# Side-chain swaps in a nanobody against an NTF2 family protein

The target was a nuclear transport factor 2 (NTF2) family protein from Emcibacter, possibly a single domain of it.

Target sequence: MTIMTDKNLTETLVALEHRLLEAGATACAATFAELLHDDFVEIGKSGRRFVKSDFPEALSGPAPAVSLSDPELRPVTDTLALLLYTTTVTGRDGHIASQARRSSLWQLTDGRWQMIFHQGTPAGIT

The site combined helix residues such as L20, L21 and F32, strand residues such as F50, V89 and H118, and loops bearing K45, P64 and H95. The binder was a 120-residue nanobody.

Starting binder: QVQLQESGGGLVQPGGSLRLSCTASESISSFDYLGWYRQISGKERELVARINTRDGRIDYSDSVKGRFTITRDNTKNTVYLQMNSLKRGDTAVYYCNARTFDWFRWPNIWGQGTQVTVSS

The predicted pose of the binder on its target:
Amino acid sequence: MTIMTDKNLTETLVALEHRLLEAGATACAATFAELLHDDFVEIGKSGRRFVKSDFPEALSGPAPAVSLSDPELRPVTDTLALLLYTTTVTGRDGHIASQARRSSLWQLTDGRWQMIFHQGTPAGIT
Amino acid sequence: QVQLQESGGGLVQPGGSLRLSCTASESISSFDYLGWYRQISGKERELVARINTRDGRIDYSDSVKGRFTITRDNTKNTVYLQMNSLKRGDTAVYYCNARTFDWFRWPNIWGQGTQVTVSS
């Protein structure tokens, strides 16, 4: 049995978050099919609920500039990890369009990490 | 699915005024951007006015500054565009727009448009 360090697992899960972000930006169905658990649920920062079959959304314009900051890993079990972070969306005018604190619950099944839950909460002006 | 319905377009003489309304089928307080765009015939859709709901910042295109005013009424789920001192160059189809930036989903929602024609 291989036990990843918290730093290594954090880097692994952040990389998977970035793969999903890129998949959203390009409407790549294969990445969502790979990385979202079949029972996936998201409660968006908008209050809207989404399931795996809602992803990807069809592109309706240029993808926004999104950054991920301050990742914090909370291991729950050997196969379940909570990742906390902040996202910032910057508009073309250089001002912050949106900011949210986020939590992702990742599950390891048969050697693969899949997201089973995500929630975003609007962040105030910083 | 969120729907946006515009009203208030029409024919007006140069120097006149119109007020456009856009009503959403659900709360407008959940969007990050609320705004108005227009499409002048033969050109691409362009920003007219936009509210950043996070900090209240309002952006106007240079061509409408001082003449147009965007406002909203959250209790009526409605965004308004007051258009004063209209010019022939303001003739366009005007579109209401709303955006939210959820994680991995960035919906960009448009109304069907309302025609504004400035002509004598």

Every structure and binding outcome here came from computation, not experiment. Numbering runs sequentially along each chain, without an antibody scheme. Each trial modified the incumbent, the best design so far, and only swaps that improved on it were carried forward.

## Trial 1: R54->L

With the starting design as the baseline, R54->L in CDR2 left predicted affinity about level. The arginine had lain against target I96, S98 and I125 and hydrogen-bonded to target Q99, whereas leucine kept only the I96 contact. Binder R105 gained a salt bridge to target E42, which may have offset the loss. The starting design remained the incumbent.

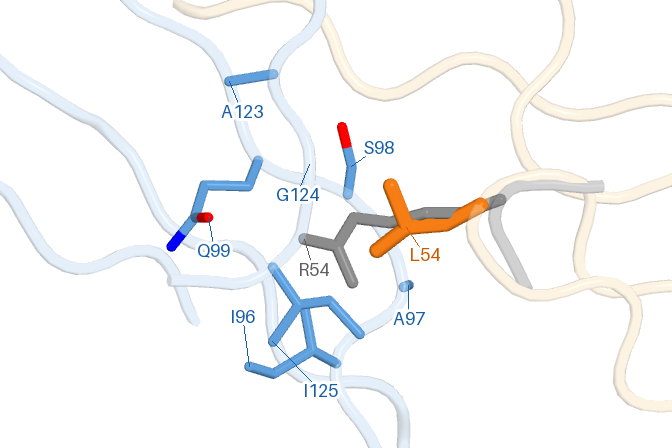
R54->L near target I96, S98, Q99 and I125, with the old side chain gray, the new one orange and target residues blue. These views use one predicted model apiece and draw its polar contacts as dashes; the text counts only contacts that most of the models share.

## Trial 2: R50->K + D55->E

Introduced into CDR2, R50->K + D55->E was a setback for predicted binding. Binder R50 had formed a salt bridge with target D93, which the shorter lysine only grazed despite keeping the charge. Position 55 stayed peripheral, brushing target T126 instead of I125. Binder R54 also lost its contacts with target I96 and Q99, so the salt bridge was only one possible cause.

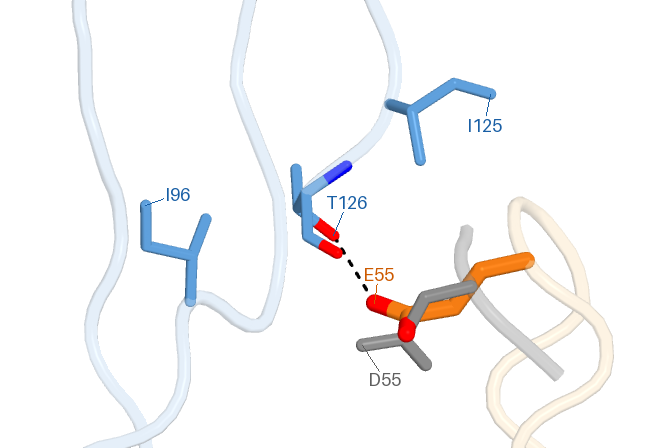
D55->E with target I96, I125 and T126.

## Trial 3: N52->L

For predicted binding, N52->L in CDR2 was beneficial, and the variant became the incumbent. Asparagine had hydrogen-bonded to the backbone of target I96, while leucine rested against target A97, a small nonpolar surface that plausibly suited it. Binder Y33 gained a hydrogen bond to target H95. The salt bridge from binder R50 to target D93 disappeared, but so did a likely repulsion between binder D59 and that same aspartate.

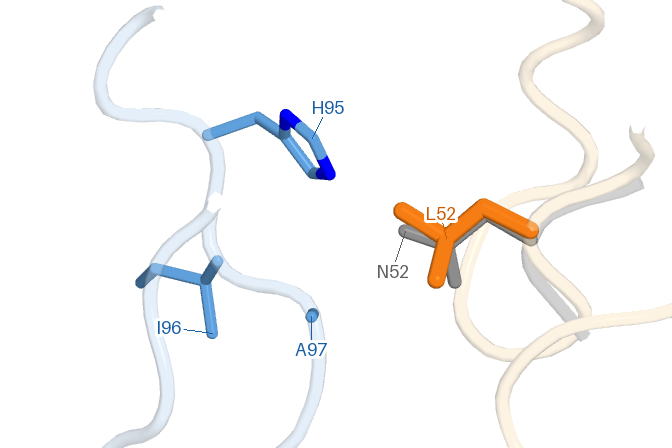
N52->L beside target H95, I96 and A97.

## Trial 4: Y33->P

Against the new incumbent, Y33->P in CDR1 sharply lowered predicted affinity. Tyrosine had hydrogen-bonded to target H95 and covered target A97. The variant could not be placed reliably on the target, so its contacts were unknown. Proline lacks both the aromatic ring and the hydroxyl, and it restricts the backbone, any of which could have mattered.

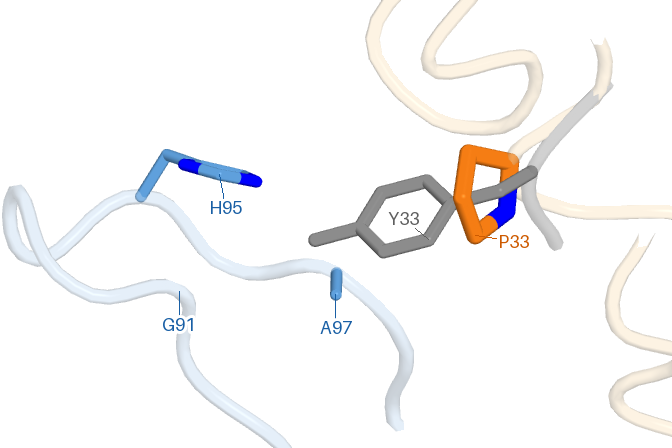
Y33->P laid onto the earlier design's pose, with target G91, H95 and A97.

## Trial 5: D32->S + R57->I

D32->S + R57->I was a large setback for modelled binding. In CDR1, D32 had made a salt bridge with target K45 and a hydrogen bond to target S98, and serine kept neither. In CDR2, isoleucine still touched target H95 but lost the hydrogen bond R57 had made to it, along with a salt bridge to target D93. Removing charge pairs from both loops probably hurt, though the two effects could not be separated.

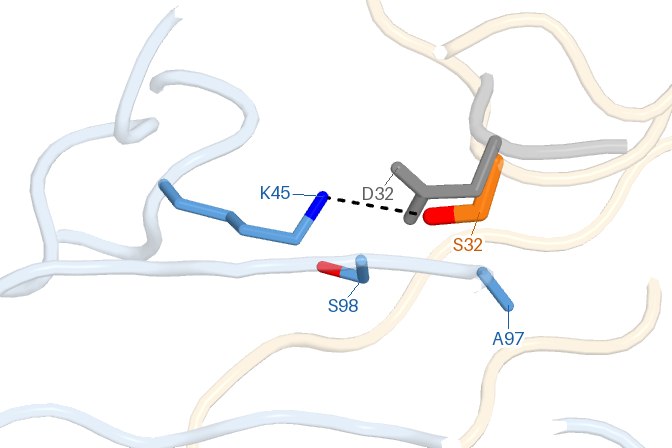
D32->S near target K45, A97 and S98.

## Trial 6: Y33->F + R54->L

For predicted binding, Y33->F + R54->L was detrimental. Binder F33 reached target P64, V89 and A97 but had no hydroxyl to bond with target H95. Binder L54 spread along target I96 to Q99, giving up the arginine's hydrogen bond to the backbone of target A123. Meanwhile binder F101 lost contact with target P64 and S98. R54->L alone had been neutral, which cast suspicion on F33, although that trial preceded N52->L.

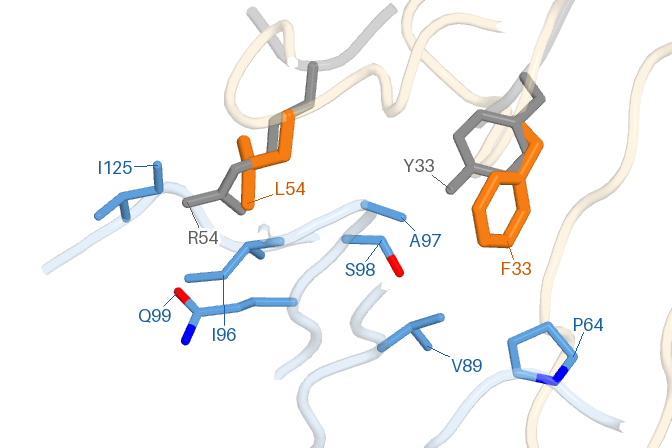
Y33->F + R54->L among target P64, V89, I96, A97, S98, Q99 and I125.

## Trial 7: F31->V

F31->V in CDR1 kept predicted affinity near the incumbent's baseline and was not carried forward. Phenylalanine had only skimmed target R48, and valine made no consistent contact. Binder E26 lost a salt bridge to target R48 while binder R105 gained one to target E42. The aromatic ring appeared to contribute little at this edge of the interface.

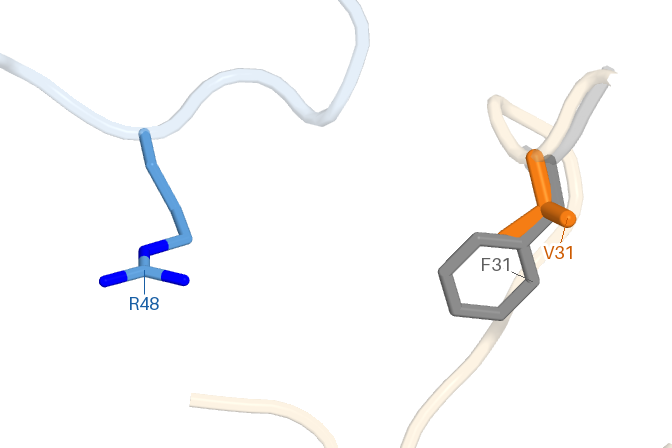
F31->V near target R48.

## Trial 8: R54->Q + R99->L

Introduced together, R54->Q + R99->L was a severe setback for predicted binding. Binder Q54 kept a hydrogen bond to the backbone of target A123 and added one to that of Q99. In CDR3, R99 had hydrogen-bonded to the backbone of target P62, which a leucine side chain cannot do, and L99 found no lasting contact. That loss was a plausible cause, but binder Y33 and F101 also lost contacts.

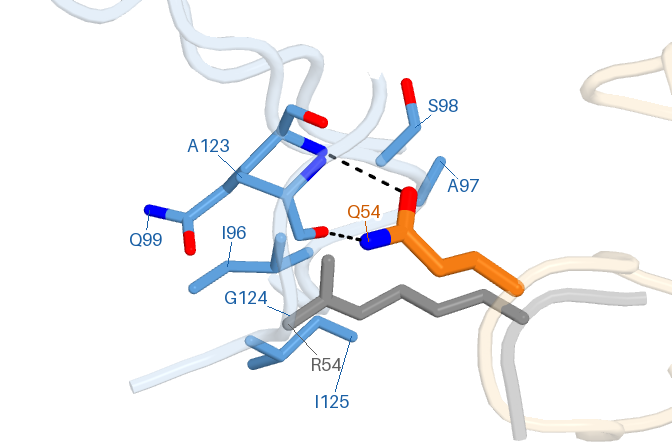
R54->Q alongside target I96, S98, Q99 and A123.

## Trial 9: S30->R

For predicted binding, S30->R in CDR1 was neutral, so the incumbent stood. Serine and arginine both made only glancing contact with target S46 and R48. The added length and positive charge found no partner, and any repulsion from R48 seemed to cost little.

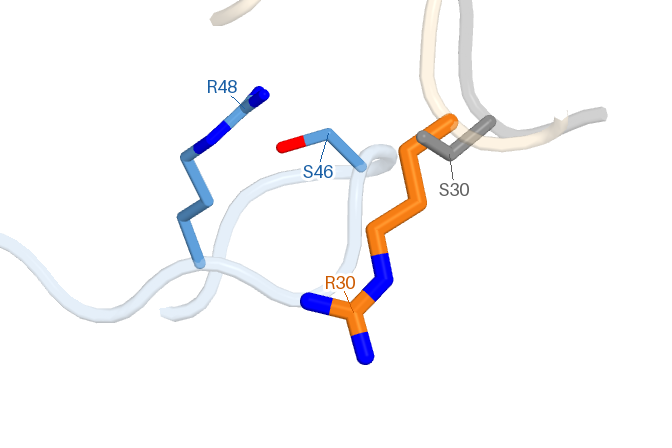
S30->R near target S46 and R48.

## Trial 10: R57->Y + W103->A

Relative to the incumbent, R57->Y + W103->A lowered predicted affinity. Binder Y57 stayed against target H95 but lost the hydrogen bond to it and the salt bridge to target D93. In CDR3, W103 had hydrogen-bonded to target E17 and Y85 and nestled among target L21, T87, R102 and H118. Alanine gave these up and sat by target E42, F50 and F55. Either swap could have accounted for the decline.

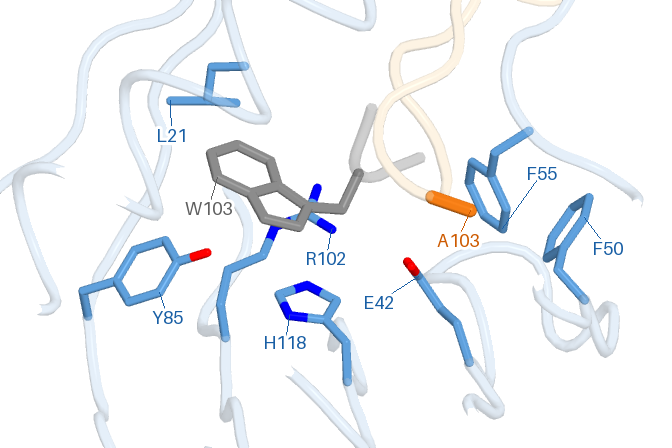
W103->A with target L21, E42, F50, F55, Y85, R102 and H118.

## Trial 11: R54->D + W103->Q

R54->D + W103->Q was a setback for computed binding. The short, acidic D54 lost the arginine's hold on target I96 and A123 and only brushed nearby residues. Binder Q103 hydrogen-bonded to target Y85 and R102 and still met H118, but no longer reached E17, L21 or T87. The bond from binder Y33 to target H95 also went, leaving several possible causes.

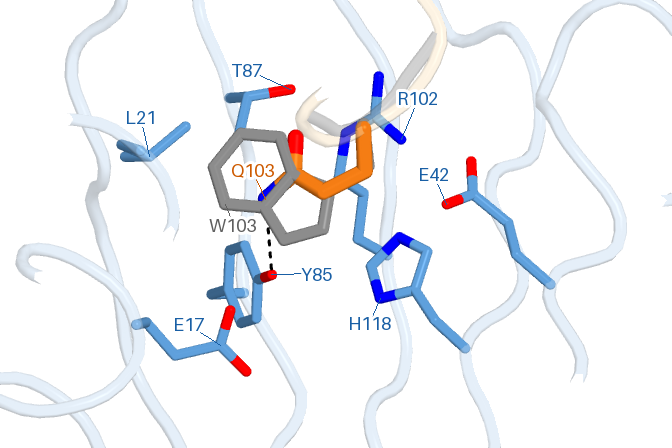
W103->Q among target E17, L21, Y85, T87, R102 and H118.

## Trial 12: P107->L

For predicted binding, P107->L in CDR3 was detrimental. Proline had rested on target E57, whereas leucine turned to target R48. Binder R99 lost its bond to the backbone of target P62, and binder F101 lost contact with target S98. These wider changes suggested that proline's rigid ring had helped hold the loop in shape.

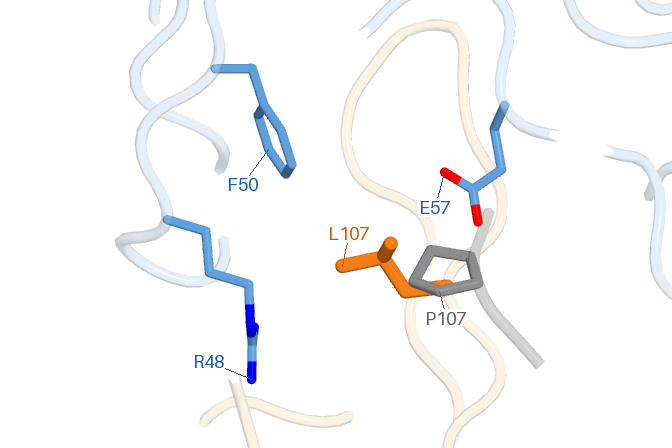
P107->L with target R48, F50 and E57.

## Trial 13: D102->E + W103->A

With the incumbent as the baseline, D102->E + W103->A in CDR3 raised predicted affinity, and both swaps were carried forward. Like the aspartate, binder E102 lay against target G44 and F50, hydrogen-bonded to target S46 and the K45 backbone, and stayed near the like-charged E42. It lost the bond to the S46 backbone. Binder A103 kept only the tryptophan's contact with target H118.

The contacts did not explain the gain, though removing a bulky ring may have eased the loop's fit. W103->A had also been part of the poorer design in trial 10, so neither swap could be credited alone.

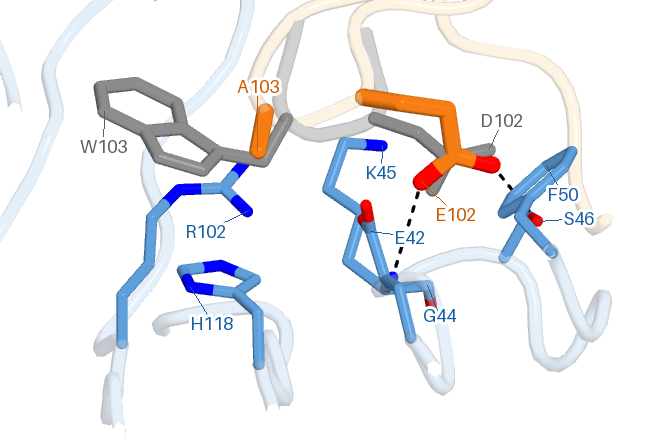
D102->E + W103->A with target E42, G44, K45, S46, F50, R102 and H118.

## Trial 14: F31->L + T53->I

Introduced into the new incumbent, F31->L + T53->I was a setback for predicted binding. Binder L31 lost the phenylalanine's faint contact with target R48, and position 53 in CDR2 had no regular target contact before or after. The contacts offered no real explanation, and an effect on the binder's own loop structure was only a possibility.

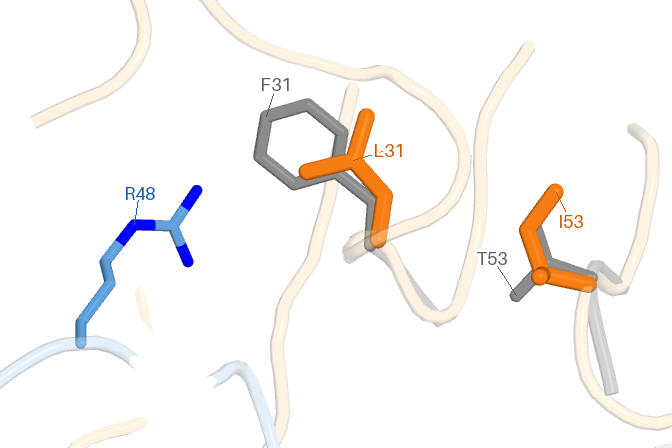
F31->L + T53->I, with target R48.

## Trial 15: D55->S

For modelled binding, D55->S in CDR2 was neutral and was not kept. Serine settled against target I125, which aspartate had only grazed. Binder L52 lost contact with target A97, and binder R54 shifted from target I96 to P122. The loop appeared to exchange contacts without net benefit.

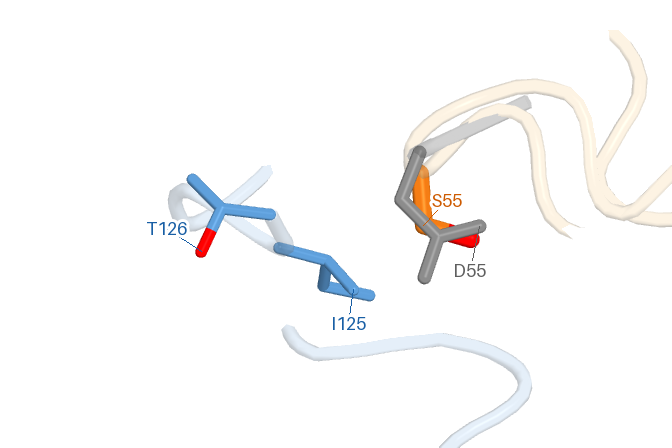
D55->S near target I125 and T126.

## Trial 16: Y33->F + R57->H

Compared with the incumbent, Y33->F + R57->H lowered predicted affinity. Binder F33 again lost the hydrogen bond to target H95 and moved against target P64, V89 and G91. Binder F101 left target P64, A97 and S98, suggesting that the two rings competed for one patch. Binder H57 hydrogen-bonded to target H95 but lacked the arginine's salt bridge to target D93, so both swaps carried a plausible cost.

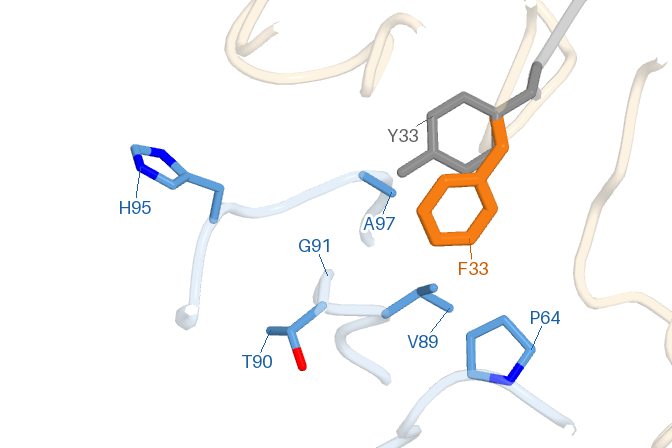
Y33->F among target P64, V89, G91, H95 and A97.

## Trial 17: T100->I + N108->E

T100->I + N108->E in CDR3 was a major setback for predicted binding. Binder T100 had lightly touched target S46 and R48, while binder N108 had lain against target S60 and hydrogen-bonded with it. No dependable pose emerged for the variant. Added bulk at 100 or negative charge at 108 might have disturbed the loop, but there were no new contacts to show which.

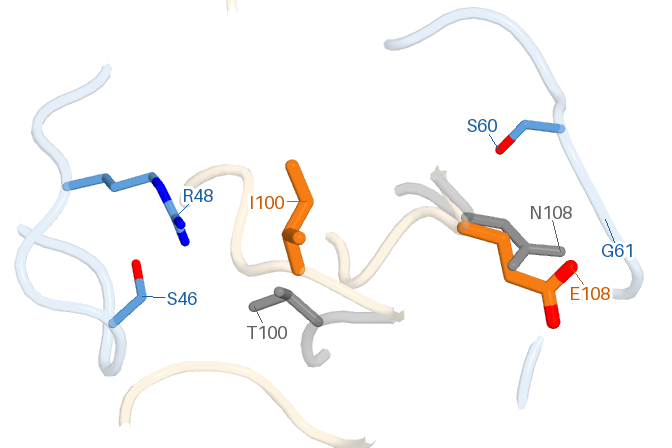
T100->I + N108->E laid onto the earlier design's pose, with target S46, R48, S60 and G61.

## Trial 18: P107->I

For predicted binding, P107->I was detrimental. Isoleucine leaned on target F50 instead of E57. As with leucine here, binder R99 lost its bond to target P62 and binder F101 lost target S98, this time along with A97. Both aliphatic replacements thus disturbed the same distant contacts, supporting a shaping role for proline.

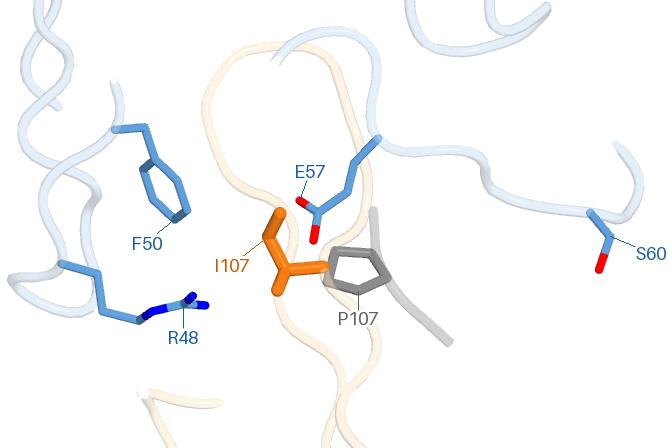
P107->I with target R48, F50, E57 and S60.

## The final design

The best design came from trial 13 and carried N52->L + D102->E + W103->A. It was predicted to bind far better than the start, with a confidently modelled interface.

Final binder: QVQLQESGGGLVQPGGSLRLSCTASESISSFDYLGWYRQISGKERELVARILTRDGRIDYSDSVKGRFTITRDNTKNTVYLQMNSLKRGDTAVYYCNARTFEAFRWPNIWGQGTQVTVSS

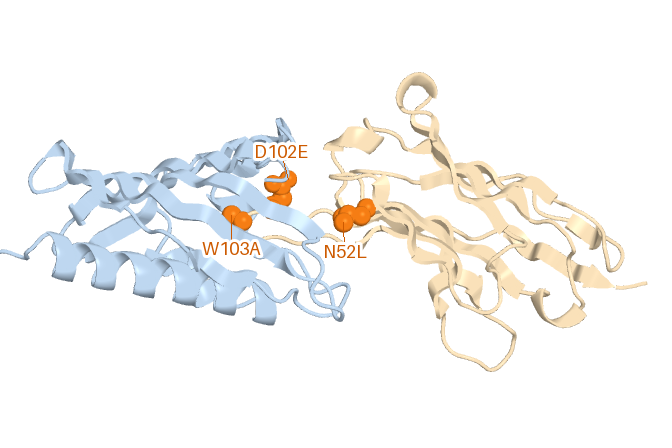
The whole final complex, with the target pale blue, the binder pale orange and the side chains that differ from the start as orange spheres.

## What this target wants from a binder

The predictions favored a CDR3 with aromatic side chains on the target's nonpolar surfaces. Binder F101 covered target P64, V89, A97 and S98; binder F104 met target L20, L21, F32, F55 and M115; and binder W106 lay on target L21, G24, A25 and P64. Binder R105 formed a salt bridge with target E57. These positions were never swapped, so their importance was inferred from contacts. Glutamate at binder 102 and alanine at 103 were favored as a pair, and proline at 107 outperformed larger aliphatic residues.

In CDR1 and CDR2, the predictions favored leucine at binder 52 against target A97 and tyrosine at 33, hydrogen-bonded to target H95. They also favored retaining the surrounding polar links from binder to target: D32 to K45, R57 to D93, R99 to the P62 backbone and N108 to S60. The evidence for those links came mostly from paired swaps.

Binder positions 30, 31, 54 and 55 each tolerated a single swap without predicted gain. The changes to avoid were proline at 33, replacement of P107, removal of the charge pairs, and swaps that pulled F101 off its patch, even when they added nonpolar contact elsewhere.